User: The target is a DUF86 domain-containing protein from Cyanobacteriota.

Target sequence: MYDRSLILELLLEVEEAIRRIERRFEDIAQPDDFMASDEGIDRLDAISMMLIAISENIRRIHKIVGDELFDRYPDVNWSDVKGIRNILAHDYFDIDPEEVYQICSTDIAVLKRELEKMRYDIFQA

Starting minibinder: DRRRLEEWYARNGKPSGRATLRYLRFIRRRLERARDEGGERRRASRAKLATRYRRALRLFREAREYGDPRDPYLREVARLLDEVERELRR

Predicted complex (target, then binder):
């Protein structure tokens, strides 16, 4: 019993946020690159805001659809995704650039792939 | 290679004291938290922070050499580097 229109809107927002993260992570080859210049800091901040926005949209989708749907996509640790706000937003000046680098270099690709599967599965029928 | 350096600057900007200062403040806060940790955990935390300090020192040298010569943050970065080094030696 899903509000399919709302779920689609929330998923598309997450997919757009991921594209913006990927663009800002382009040419970041190591965690130091975030801290190497003002542009690097701006990228770190923008990515962090997008990660928080993703987490909030995933929490909203989860509240609507429940655990059963998310359990079909076990390659993503959904608890980590929903909890990322607590990791990143504890203190603006306490964001760890190495943590953000790790998320961007490995976890984002998995999330992107599994969310595309979820969108296809919900809206194919 | 100067061409690669110029390309990097075009995409990322010149190295900056502002960015280095933010990293050093992060390191200092983590050193302060480590004071409350137990022996082995505290030692491990400080070893990781020493590695981050050396990285911040490299970033400072790059900002001084290749960055804006009028960067207003470089004096404070130098001061904070000294503070963090002293804390790491304790």

All structures and binding outcomes here are computed estimates, and none has been measured.

Round one is T20Y. Binder Thr20, in helix 2, has no lasting target contact. Is predicted binding better, worse or the same?

Reply: Much worse. No reliable bound arrangement emerges. The position lies near target Met35 and Ala36, probably with too little room for a tyrosine ring.

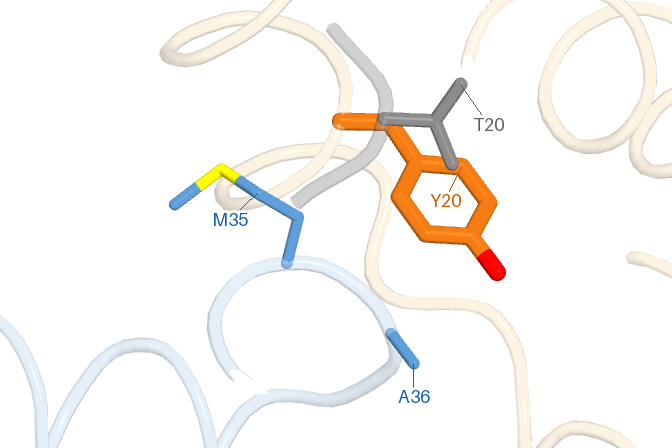
T20Y beside target Met35 and Ala36, with the old side chain gray, the new one orange and target residues blue. Only one of the repeated predictions is pictured each time, with dashes for its possible hydrogen bonds; the text goes by what most predictions agree on, which may be fewer bonds.

User: Binder Asn12 has a backbone hydrogen bond with target Ser37, while Arg33 and Arg55 form salt bridges with target Asp94 and Asp32. Briefly: N12Q+R33F+R55Q and predicted binding?

Reply: It impairs it, leaving the placement uncertain. Removing positive charges from an acidic surface is a plausible cause, though no swap is tested alone.

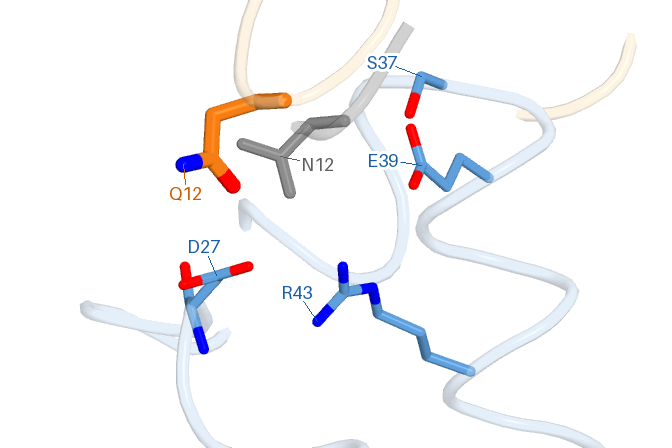
N12Q with target Asp27, Ser37, Glu39 and Arg43.

User: Binder Asn12 bonds to target Ser37, Pro15 grazes target Ala36 and Ser37, and Arg18 pairs with target Asp38. If the working design acquires N12Y+P15E+R18Q, which way does predicted binding move?

Reply: Sharply downward, with no dependable pose. Losing the arginine while adding a glutamate near Asp38 may turn attraction into repulsion.

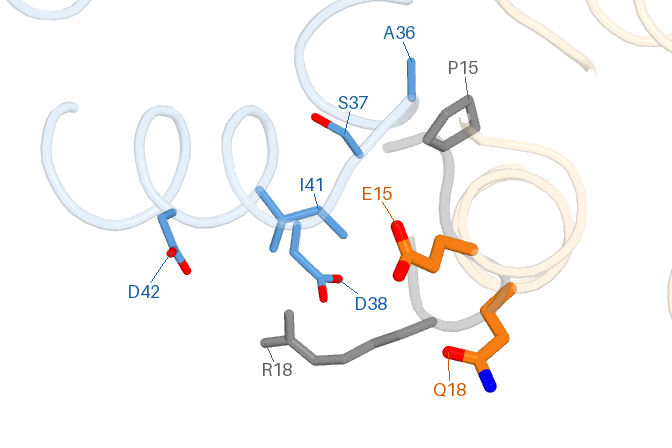
R18Q and P15E near target Ser37, Asp38 and Asp42.

User: Binder Arg18 pairs with target Asp38, Tyr23 rests on target Met35, and Lys48 brushes target Glu98. Is R18A+Y23L+K48S predicted to retain less affinity than the working design?

Reply: Yes, far less, and it finds no convincing position. It gives up positive charges and an aromatic ring together, and any of those losses could matter.

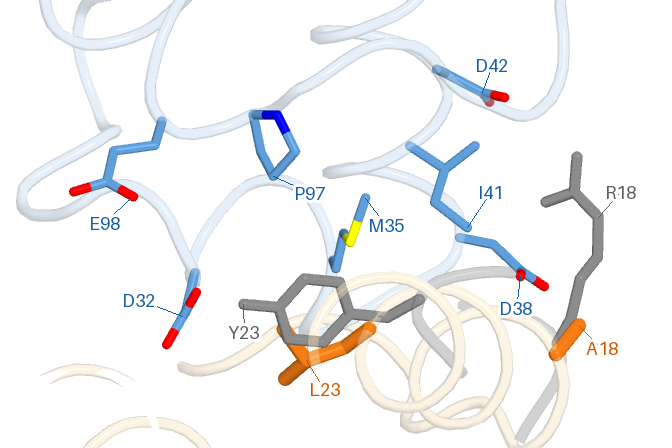
Y23L and R18A near target Met35, Asp38 and Pro97.

User: Binder Trp8, in helix 1, just grazes target Ala36. Is W8R predicted to be better, worse or the same?

Reply: Better, so it becomes the working design. Arg8 makes no persistent target contact, so direct contacts don't explain the gain. A positive charge may simply suit this acidic neighborhood.

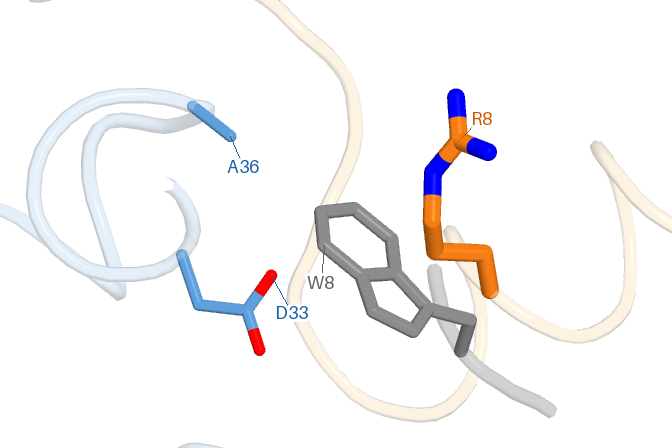
W8R with target Asp33 and Ala36.

User: Binder Pro15 skims target Ala36, Leu59 leans on it, and Arg52 forms salt bridges with target Asp96 and Glu98. Briefly: P15A+R52E+L59R and modelled binding?

Reply: It impairs it badly, and no trustworthy complex forms. Glu52 would face the acids that arginine attracted, making repulsion a likely contributor.

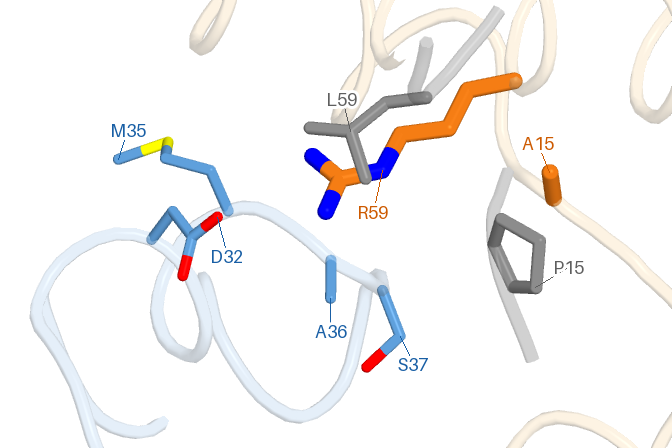
L59R and P15A near target Asp32, Met35, Ala36 and Ser37.

User: Binder Arg11 brushes target Asp27, and Leu59 rests on target Ala36. Arg30 pairs with target Asp94 and Asp96 and bonds to the Asp94 backbone. With R11K+R30F+L59W, where does predicted binding go?

Reply: Steeply downward. Lys11 lies against target Asp27, Trp59 against Asp32 and Met35, and binder Tyr23 reaches target Pro97, but Phe30 holds no steady contact. The extra packing apparently cannot replace the polar bonds at position 30, or the tryptophan may be too bulky.

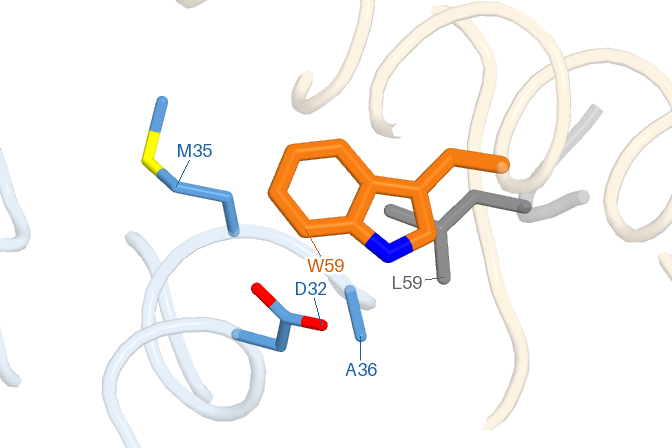
L59W with target Asp32, Met35 and Ala36.

User: Binder Lys14 skims the target from Ala36 to Glu39, Ala19 sits against target Ser37 and Ile41, and Leu59 against Ala36. Is K14R+A19S+L59Q expected to retain less affinity?

Reply: No, about the same, and the swaps are not kept. Arg14 stays peripheral. Ser19 keeps target Ser37, loses Ile41 and gains a backbone hydrogen bond with Asp38. Gln59 keeps target Ala36 and bonds to the Met35 backbone. With neighboring contacts also shifting, gains and losses seem to cancel.

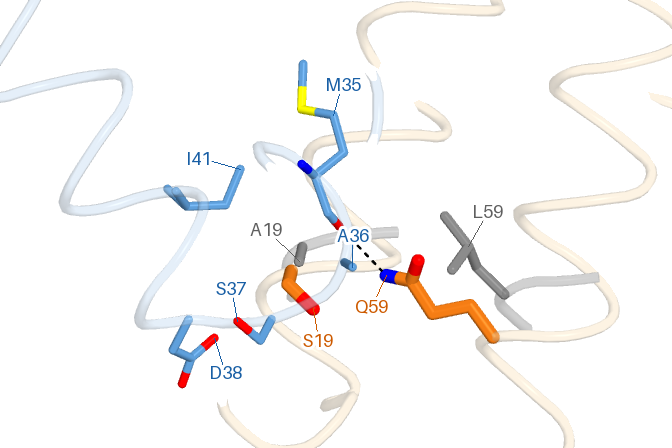
A19S and L59Q with target Met35, Ala36, Ser37, Asp38 and Ile41.

User: Binder Ala19 touches target Ser37 and Ile41, Tyr23 covers target Met35, and Arg58 pairs with target Asp32. Is A19D+Y23L+R58K better, worse or the same in the predictions?

Reply: Far worse, with no clear docking position. Asp19 would press a negative charge into a close-fitting spot near target Asp38. Y23L also appears in round four's decline, so it may share the blame.

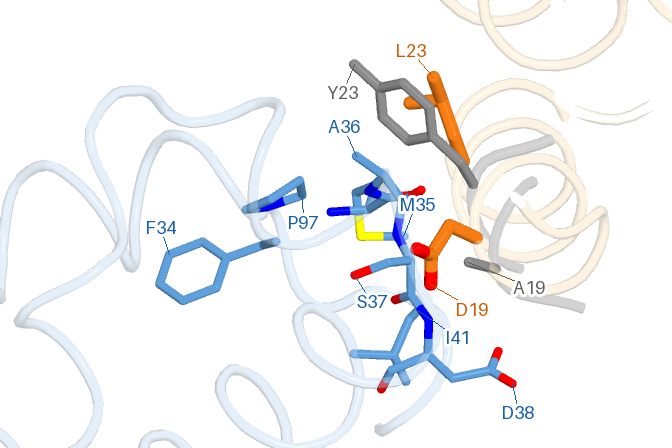
A19D and Y23L, overlaid on the earlier design's pose, near target Met35, Ser37, Asp38 and Ile41.

User: Binder Arg30 engages target Asp94 and Asp96, Arg52 pairs with target Asp96 and Glu98, and Ala63 has no regular target contact. Briefly: R30N+R52Y+A63V and predicted binding?

Reply: It improves it, and all three swaps carry forward. Asn30 hydrogen-bonds to target Asp94, and Tyr52 bonds to Asp96 while lying against it and Glu98. Val63 makes no steady contact.

Elsewhere, binder Arg8 pairs with target Asp33, Arg11 settles on Asp27, and Ser16 bonds backbone to backbone with Ala36. Binder Lys48 and Arg55 lose their salt bridges to target Glu98 and Asp32. No single swap can be credited, but neutral hydrogen-bond donors seem to suit positions 30 and 52, unlike the earlier Phe30 and Glu52.

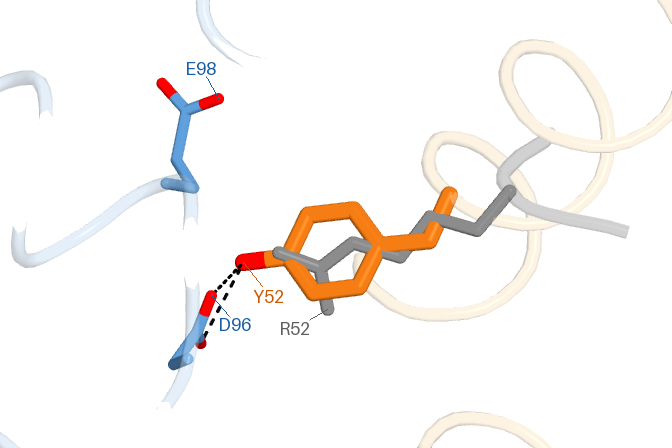
R52Y with target Asp96 and Glu98.

User: Binder Thr20 now grazes target Met35, while Glu62 in helix 3 and Val84 in helix 4 have no lasting target contact. Given T20V+E62N+V84I, which direction does computed binding take?

Reply: Upward, making this the working design. The contacts don't explain why: Val20 still only grazes Met35, Asn62 and Ile84 add none, and binder Asn12 loses a hydrogen bond to the target Asp33 backbone. Valine, unlike tyrosine, is about threonine's size and may fit better, and removing Glu62 could ease repulsion.

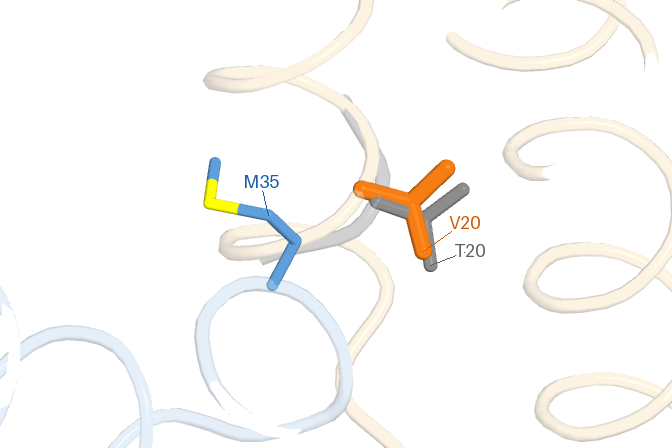
T20V beside target Met35.

User: Binder Asp1, Asp36 and Phe60 all lack steady target contacts. Is D1S+D36E+F60Y predicted to retain less affinity?

Reply: No, roughly the same, so the working design stands. The replacements also stay off the target, which probably explains the flat result.

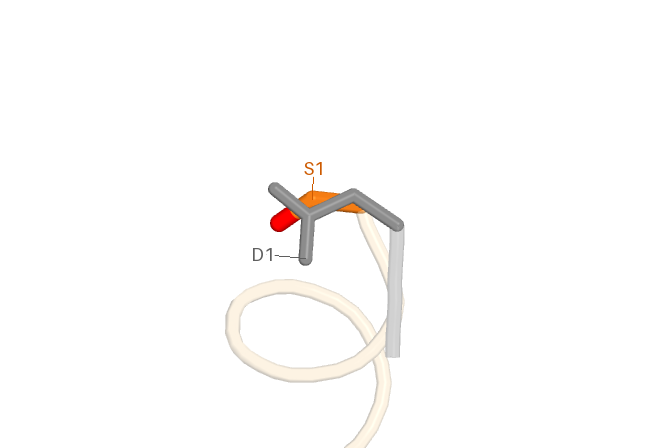
D1S, with no target residue near enough to draw.

User: Binder Arg18 pairs with target Asp38, Ala19 meets target Ser37 and Ile41, and Phe26 lies across target Asp94, Ile95 and Asp96. Is R18Q+A19I+F26I predicted to be better, worse or the same?

Reply: Much worse, with no reliable placement. Isoleucine may crowd position 19, where serine was tolerated, and it lacks the flat face of Phe26. Every variant without Arg18 has fallen sharply, although always alongside other swaps.

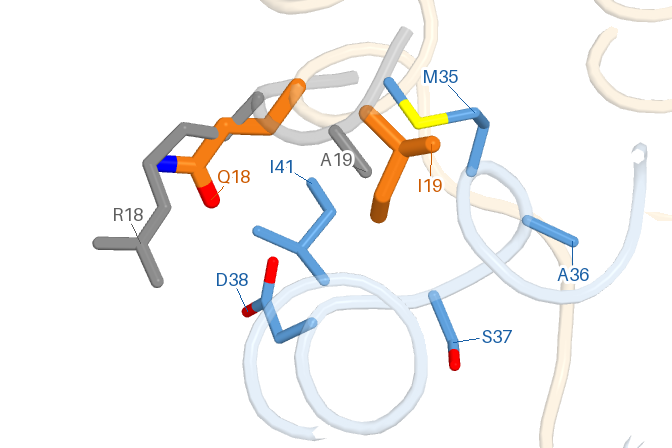
A19I and R18Q near target Ser37, Asp38 and Ile41.

User: Binder Arg46, in helix 3, has no persistent target contact. Briefly: R46L and expected binding?

Reply: It impairs it. Leu46 doesn't engage the target either, so contacts offer no explanation. The arginine might support the binder's fold or attract the target from a distance.

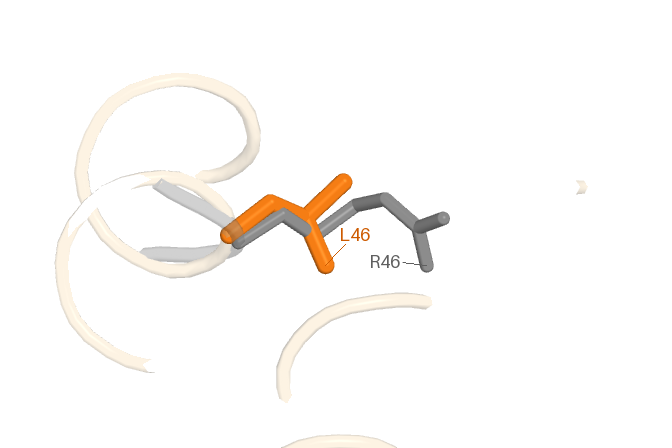
R46L, with no target residue in drawing range.

User: Binder Arg41, in the same helix, also stays off the target. If the working design takes on R41E, where does predicted binding move?

Reply: Probably nowhere, and the swap is dropped. Glu41 remains clear of the target. Tolerating this reversal suggests that a charge's location matters more than the binder's total charge.

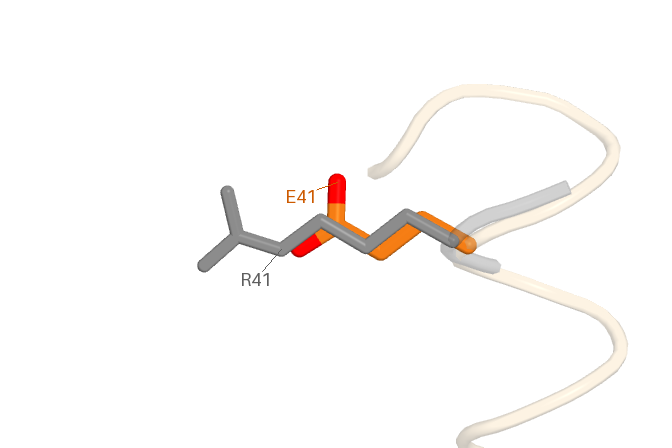
R41E, with no target residue close enough to show.

User: Binder Ser16 bonds to target Asp38 and the Ala36 backbone and rests on Ser37. Arg22 lies along target Met35 and Ile41 and pairs with Asp45, while Arg33 pairs with target Asp94. Is S16H+R22W+R33N predicted to retain less affinity?

Reply: Yes, far less, and no credible pose remains. Rings at 16 and 22 probably crowd the interface, and neither arginine's replacement can keep its salt bridge. Their separate effects are unknown.

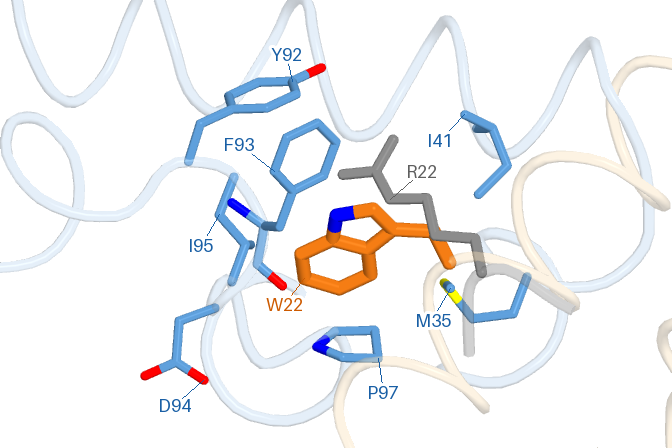
R22W, overlaid on the earlier design's pose, near target Met35, Ile41 and Tyr92.

User: Which design comes out best, and what does this target want?

Reply: The best is round eleven's, carrying W8R+T20V+R30N+R52Y+E62N+A63V+V84I. It has a confidently modelled interface and is predicted to bind far better than the start.

Final sequence: DRRRLEERYARNGKPSGRAVLRYLRFIRRNLERARDEGGERRRASRAKLATYYRRALRLFRNVREYGDPRDPYLREVARLLDEIERELRR

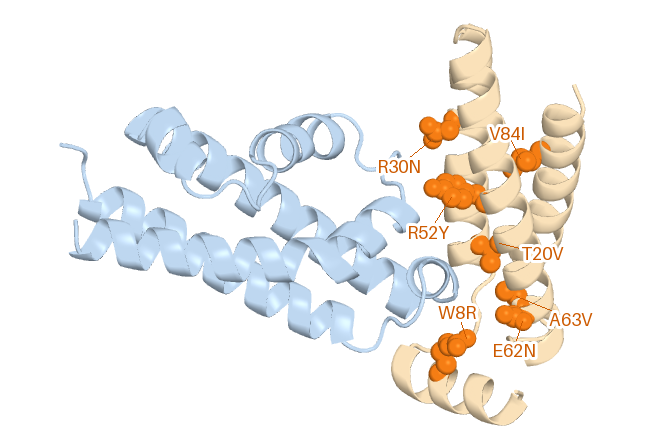
The whole final complex, with the target pale blue, the binder pale orange and side chains that differ from the start as orange spheres.

The predictions favor positive side chains facing the target's acids. Binder Arg8 meets target Asp33, Arg18 meets Asp38, Arg22 meets Asp45 and Arg33 meets Asp94. From helix 3, binder Lys48 meets target Asp96, Arg55 meets Glu98 and Arg58 meets Asp32. Neutral donors also serve, with binder Asn30 bonding to target Asp94 and Tyr52 to Asp96.

Near target Met35 through Ile41, they favor compact binder residues: Ser16, Ala19 and Val20. Larger groups supply the packing nearby, with binder Tyr23 on target Met35 and Pro97, Phe26 across Asp94 to Asp96, and Leu59 on Asp32, Met35 and Ala36.

They disfavor bulk at binder positions 16, 19 and 20, acids at 15, 19 and 52, a nonpolar ring at 30, and losing Arg18, Arg22, Arg33 or the rings at 23 and 26. Most of these warnings come from combined swaps and remain inferences. Only Tyr20 and the loss of Arg46 lower predicted binding when tested alone, and the latter shows that even a residue off the interface can matter.